Engineer: The target is a BRCA1 C Terminus (BRCT) domain-containing protein from Desulfobulbaceae: MSLTEYFANSENREMIASLLDLGLTIETVVQGNSENNPLEGAIFLFTGSLSQMSRNEAKQLVKDLGGRVVSGLSKKVTHLVAGEKAGSKLKKAAELGVTVVDESAFLRIVGRT

The starting binder is a nanobody, numbered sequentially along its chain: QVQLVESGGGLVQTGDSLRLSCAASGRTFILVAMGWFRQAPGKERELVAAIKTFSGRTYYADFAKGRFTISRDNAKNMLYLRMSSLKPEDTAVYYCAAGSYVPNIYRPEDYDYWGQGTQVTVSS

Analyst: Every structure and binding verdict here comes from prediction, not measurement.

Engineer: Is Y59F with Y101N something I'd regret ordering, binding-wise?

Analyst: Probably; predicted binding gets worse. Binder Y59 hydrogen bonds to target E35, and binder Y101 lies against target L65, V110 and G111. The mutant gives up a hydroxyl and an aromatic ring, and has no reliable placement. Either loss could matter. The starting design remains our reference.

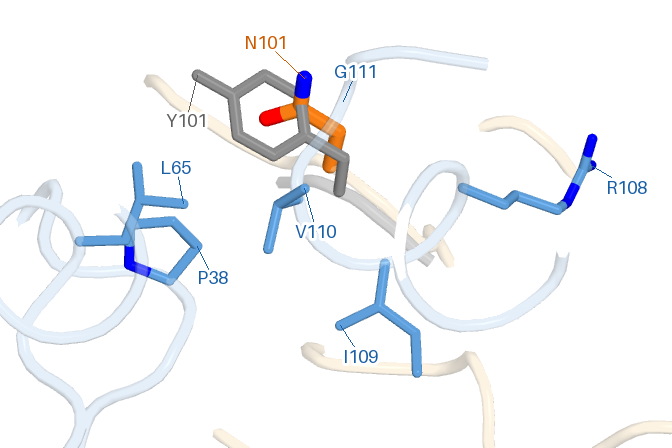
Y101N near target L65, V110 and G111, with the old side chain gray, the new one orange and target residues blue. The close-ups each come from a single predicted structure, whose polar contacts are dashed; some don't hold up in repeat predictions, and the text doesn't count them.

Engineer: Can you tell me whether R57A with Y113D improves or worsens binding?

Analyst: Neither; it looks about neutral in prediction. Binder R57 only grazes target E40, while binder Y113 hydrogen bonds to target R108. Both contacts go, as does binder S100's packing against R108, so they seem dispensable here. The reference stays.

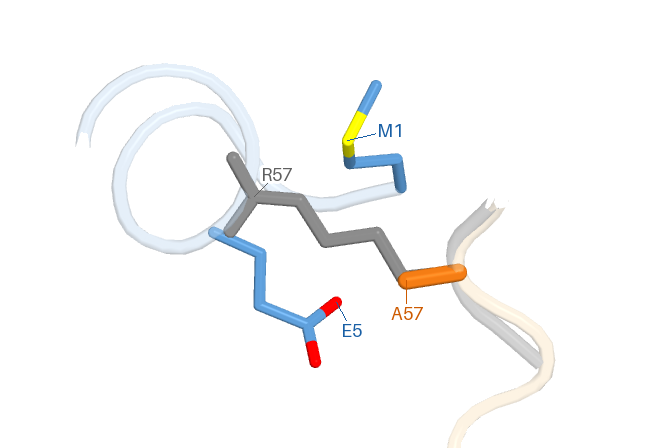
R57A with target M1 and E5, the old binder laid onto the new pose.

Engineer: Hypothetically, would V32I with K52R make binding worse or better?

Analyst: Better, as modelled. In CDR1, the larger isoleucine settles against target P38 and L39, which valine hardly reaches. In CDR2, arginine keeps the salt bridge to target E35 and rests on P38, giving up lysine's links to target E40 and the N37 backbone. Added hydrophobic packing may outweigh those losses, though neither swap is isolated. This becomes the reference.

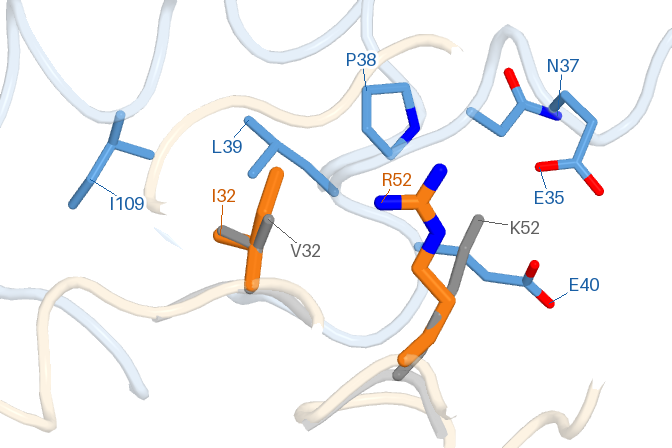
K52R and V32I among target E35, P38, L39 and E40.

Engineer: Is binding gained or reduced with I30L, F54D, R57P and Y106W?

Analyst: Greatly reduced, by prediction, with no dependable complex. Of these binder residues, only F54 has substantial contact, covering target G41, A42, T78 and H79. Putting a charge in that ring's place is a plausible cause, although proline could also distort CDR2.

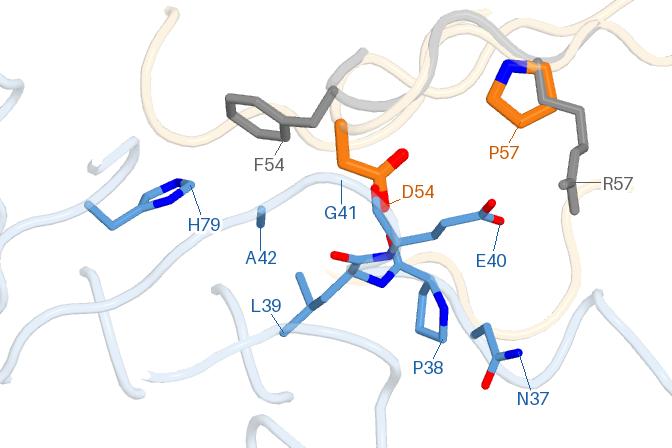
F54D and R57P laid onto the earlier pose, near target E40, G41, A42 and H79.

Engineer: Would I regret ordering R52S, Y101F, V102G and Y106N together?

Analyst: Probably; expected binding falls sharply, and the docking is uncertain. Serine cannot reproduce arginine's salt bridge to target E35. Phenylalanine keeps the ring that meets target V110 and G111 but lacks the hydroxyl, and glycine may loosen CDR3. Their effects can't be separated.

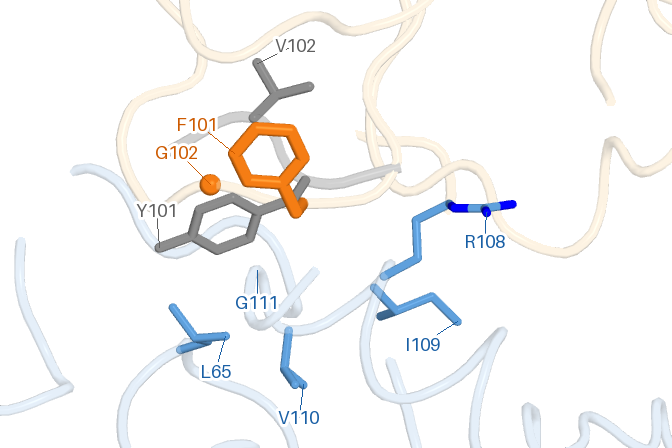
Y101F and V102G beside target L65, V110 and G111.

Engineer: Do R57Y, Y59N, I105P and Y106F improve or worsen binding?

Analyst: They worsen predicted binding. The binder's new Y57 leans on target E35, but position 59 loses its own contact there, and binder R52 comes away from target P38. Neither CDR3 replacement holds a contact. The new ring apparently doesn't repay the losses.

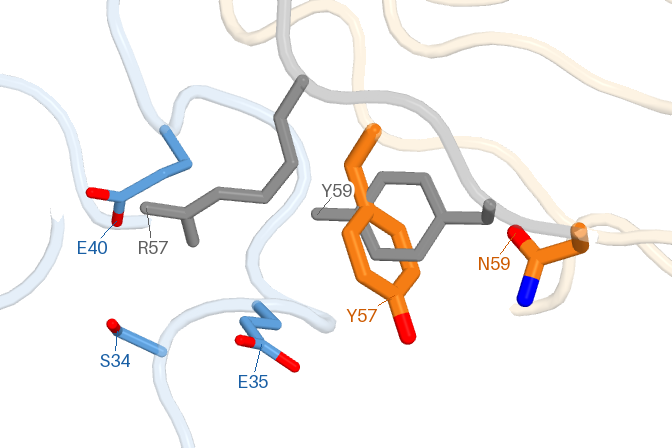
R57Y and Y59N near target S34, E35 and E40.

Engineer: Would S100T alone make this binder worse or better?

Analyst: Worse, as computed. Serine and threonine both just brush target R108 and I109, so the contacts don't explain it. Perhaps a branched side chain fits this part of CDR3 poorly.

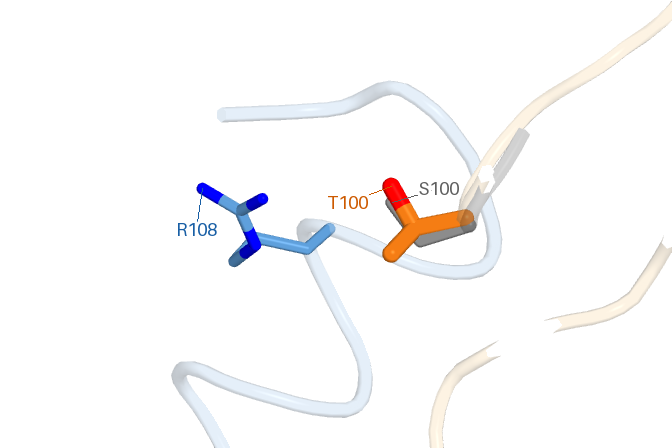
S100T beside target R108.

Engineer: Is binding gained or reduced with Y106N?

Analyst: Neither; predicted binding is about unchanged. The tyrosine has no lasting contact, and asparagine merely skims target Q31. That suggests this swap wasn't the main trouble when it accompanied R52S.

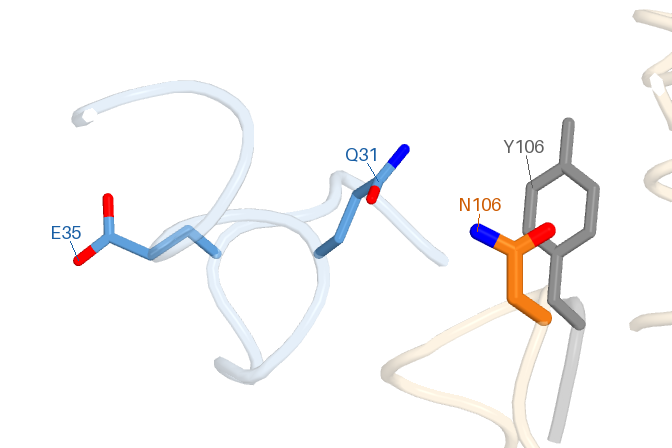
Y106N near target Q31 and E35.

Engineer: Is a mutant with I30V, R52T, R57M and Y101R one I'd regret ordering?

Analyst: Probably; modelled binding is far worse, with no trustworthy placement. Binder I30 and R57 are marginal contacts, but R52 engages target E35 and P38, and Y101 covers target V110 and G111. Shortening the first of those anchors and charging the second are the likelier causes.

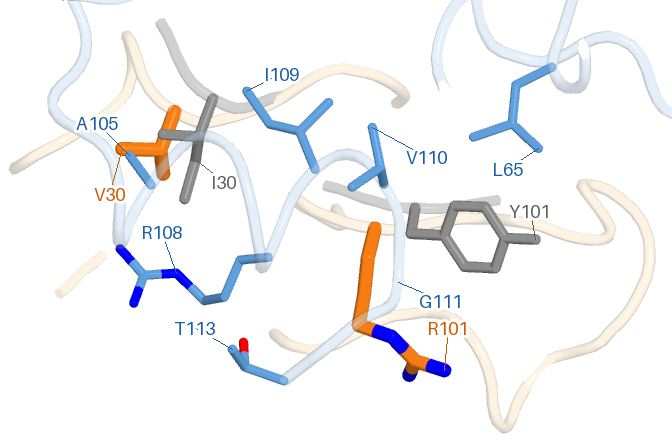
Y101R and I30V near target L65, A105, I109 and V110.

Engineer: Can you tell me whether Y106K improves or worsens binding?

Analyst: Neither; the prediction is roughly neutral. Lysine makes only glancing contact with target G32. With asparagine also tolerated, binder position 106 looks peripheral. The reference still carries just V32I and K52R.

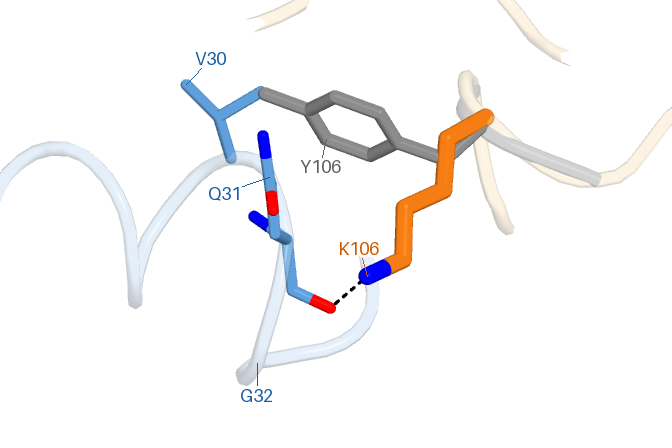
Y106K near target V30, Q31 and G32, the old binder laid onto the new pose.

Engineer: Hypothetically, would S55M, Y59F, N104F and I105L make binding worse or better?

Analyst: Worse, in prediction. In the reference, binder S55 sits against target E40 and binder Y59 against target E35, which the two CDR3 residues lightly touch. Greasier side chains may suit this acidic stretch poorly, but the mutant's position is too uncertain to tell.

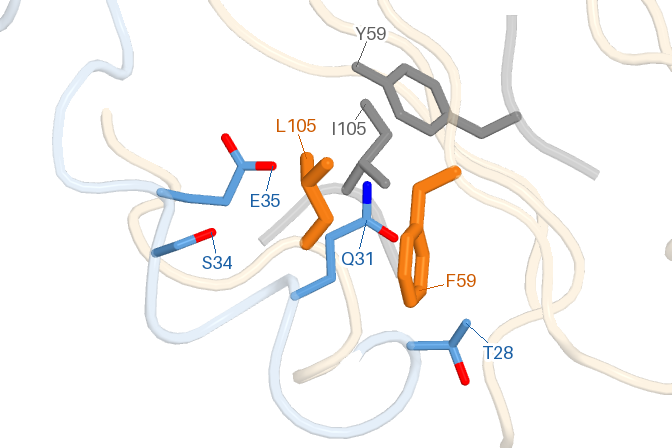
Y59F and I105L near target Q31, S34 and E35.

Engineer: Is binding gained or reduced with I32M?

Analyst: Gained, by a large predicted margin. Isoleucine contacts target P38 and L39; methionine keeps L39 and trades P38 for target H79 and I109. Its longer, unbranched, flexible chain seems to reach across a largely hydrophobic pocket. As a lone swap it earns the credit, and it joins the reference.

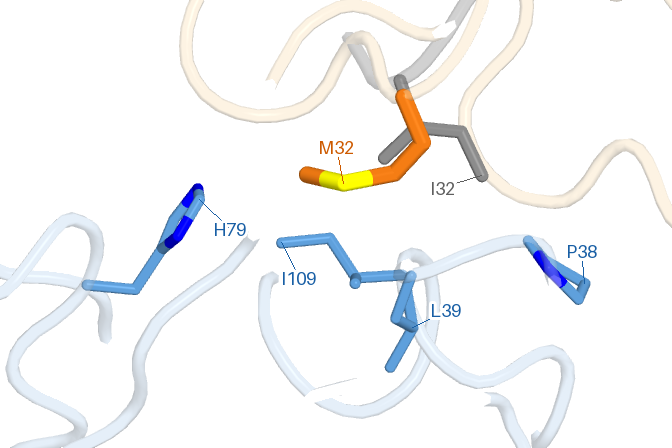
I32M among target P38, L39, H79 and I109.

Engineer: Would I regret ordering S55Y with S100W?

Analyst: Probably; computed binding drops steeply, and no convincing complex forms. Binder S55 lies close enough to target E40 for their backbones to hydrogen bond, and binder S100 nestles against target R108. Large rings may not fit at such close quarters.

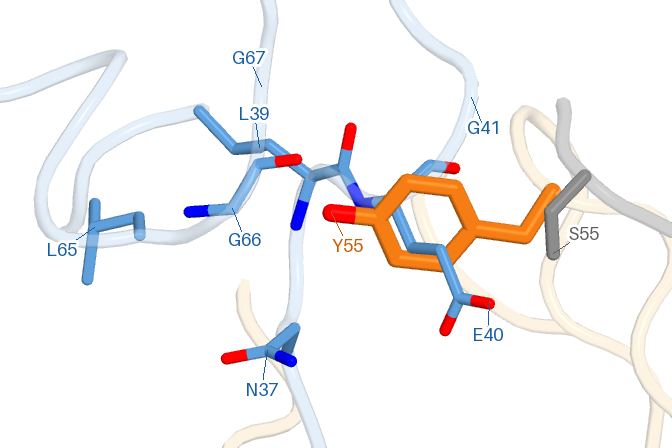
S55Y laid onto the earlier pose, near target L39, E40 and G41.

Engineer: Does I30L with R52G improve or worsen binding?

Analyst: It greatly worsens predicted binding, leaving the pose unresolved. In the reference, binder I30 meets target I109 and binder R52 rests on target P38. Glycine removes the latter side chain entirely, while leucine reshapes the former. Either could contribute.

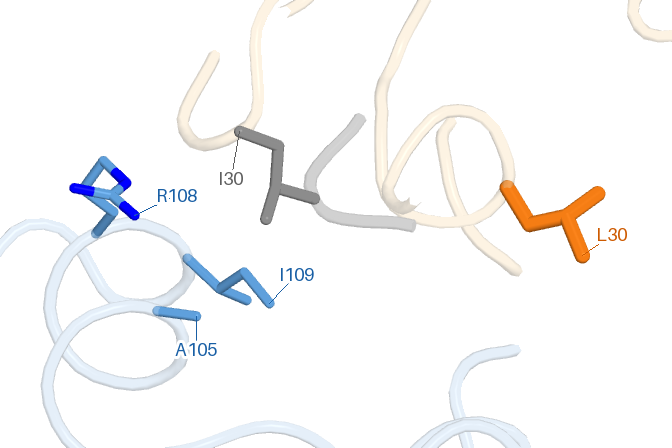
I30L laid onto the earlier pose, near target A105, R108 and I109.

Engineer: Would F29V with P103M make this binder worse or better?

Analyst: Much worse, as modelled. Valine still meets target T99 and V101, and methionine adds packing with target P38 and L65. But the binder shifts, gaining polar links to target E35 while its M32 leaves target H79. The new contacts may not make up for disturbing that pocket.

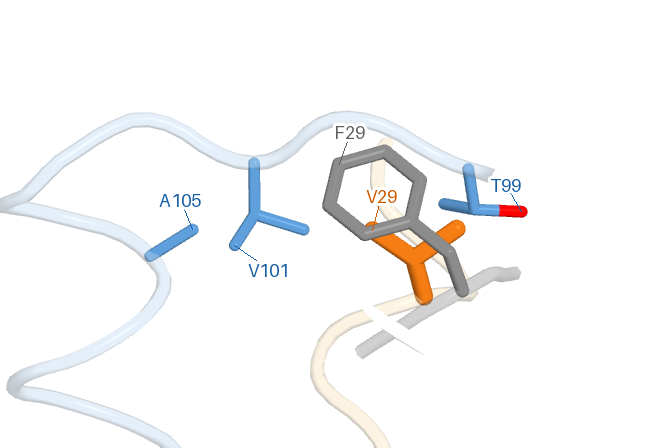
F29V beside target T99, V101 and A105.

Engineer: Is binding gained or reduced with Y101D and N104Y?

Analyst: Heavily reduced, by prediction, with no credible docking. Binder N104 has no persistent contact, whereas binder Y101 spans target P38, L65, V110 and G111. A short, charged aspartate on that nonpolar patch is my main suspect.

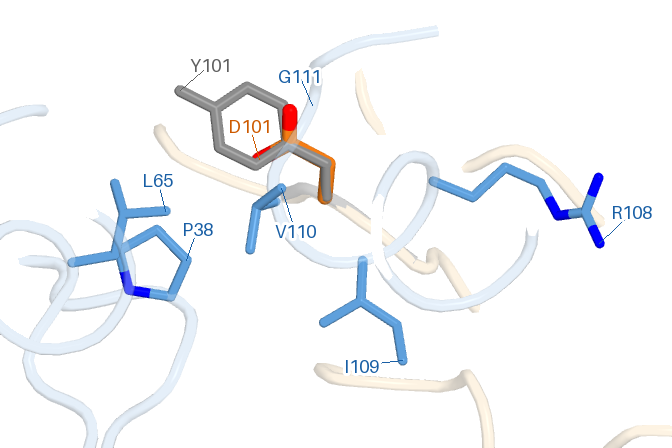
Y101D laid onto the earlier pose, near target P38, L65, V110 and G111.

Engineer: Are R52L, R57F, Y101T and N104Y swaps I'd regret ordering together?

Analyst: Probably; expected binding is far worse, and the binder finds no settled position. Threonine is likely too small to cover tyrosine's patch. The mutant also loses two arginines near target E35 and E40, which may weaken the charge match.

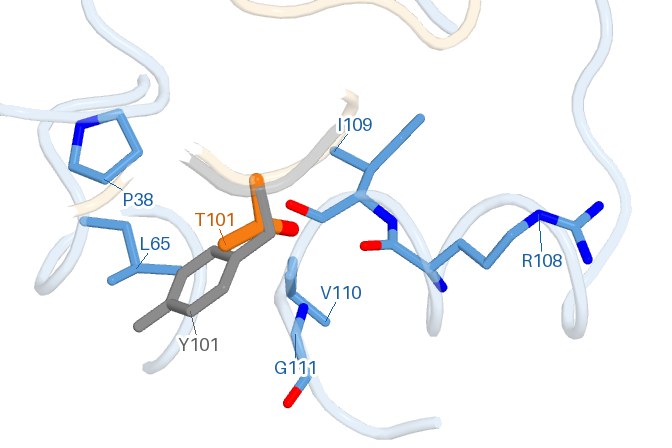
Y101T laid onto the earlier pose, near target P38, L65, V110 and G111.

Engineer: Can you tell me whether F29E, T53I, S100A and I105P improve or worsen binding?

Analyst: They improve predicted binding. Glutamate keeps the backbone hydrogen bond to target H79 and the packing with target T99 and V101, so a ring seems unnecessary there. Alanine stays against target R108, while binder I53 and P105 hold no contacts. Elsewhere, binder R57 gains a salt bridge to target E40, and binder I30 and Y101 reach target A105 and I109, respectively. The loops may seat better, but no single swap can claim that. All four enter the reference.

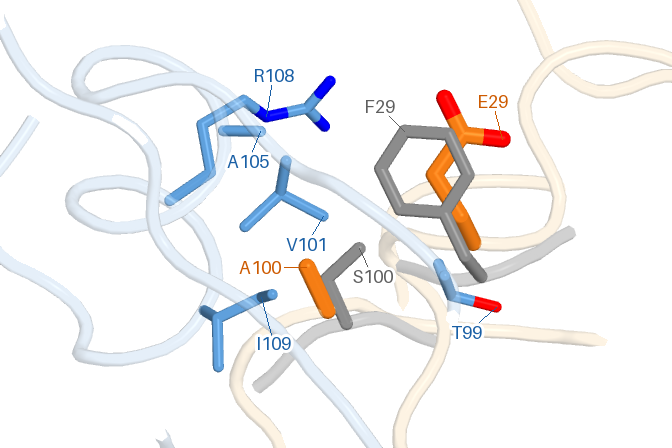
F29E and S100A near target T99, V101 and R108.

Engineer: Hypothetically, would E29L, M32Y, Y59N and A100Y make binding worse or better?

Analyst: Far worse, in prediction, with no reliable arrangement. A rigid tyrosine may overfill methionine's pocket between target L39, H79 and I109, and another may crowd target R108. The other two swaps could contribute as well. The reference stays.

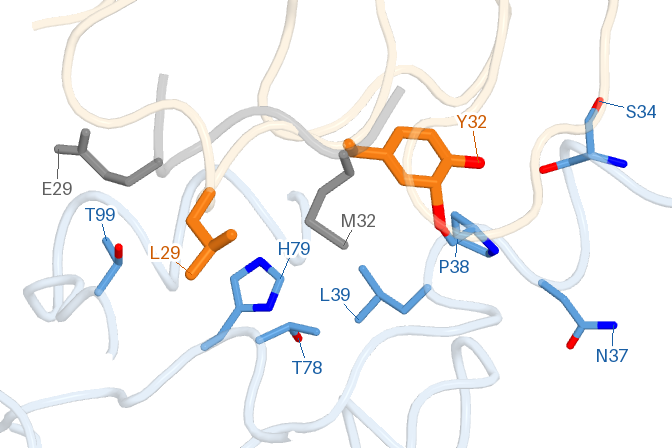
M32Y and E29L near target L39, H79 and T99.

Engineer: Which design comes out best overall?

Analyst: The current reference, predicted to bind far better than the start, with a confidently modelled interface. It carries F29E, V32M, K52R, T53I, S100A and I105P: QVQLVESGGGLVQTGDSLRLSCAASGRTEILMAMGWFRQAPGKERELVAAIRIFSGRTYYADFAKGRFTISRDNAKNMLYLRMSSLKPEDTAVYYCAAGAYVPNPYRPEDYDYWGQGTQVTVSS

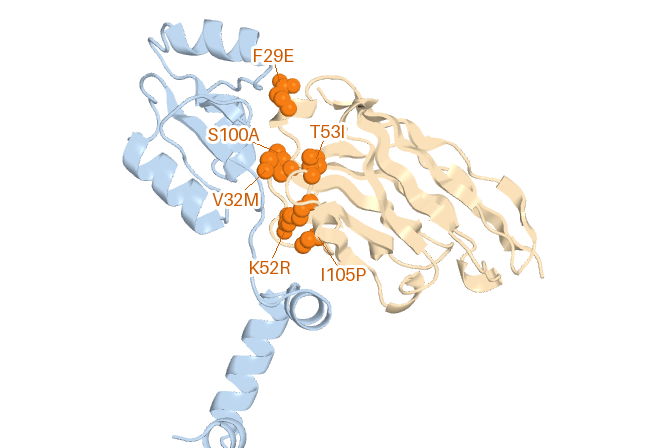
The whole final complex, target pale blue and binder pale orange, with side chains that differ from the start as orange spheres.

Engineer: What does this target want from a binder?

Analyst: Most clearly, the predictions favor a flexible hydrophobic side chain at binder position 32, with methionine reaching target L39, H79 and I109. They also favor keeping two binder aromatics: F54 over target G41, A42, T78 and H79, and Y101 over the patch around target L65 and V110. Binder R52 rests on target P38, and binder R57 pairs with target E40. Target R108 takes a salt bridge from binder D112 and a hydrogen bond from binder Y113, though both Y113 and R57 look replaceable in the starting design. Binder E29 and I30 cover target T99, V101 and A105, while binder position 106 tolerates variety.

The predictions favor small residues at binder positions 55 and 100, where even S100T costs something. They argue against a ring at 32, a charge at 54 or 101, and shorter residues at 52, and every mutant that replaces Y59 fares worse. Those warnings come from combined swaps, so they are less certain than the lessons of I32M and S100T.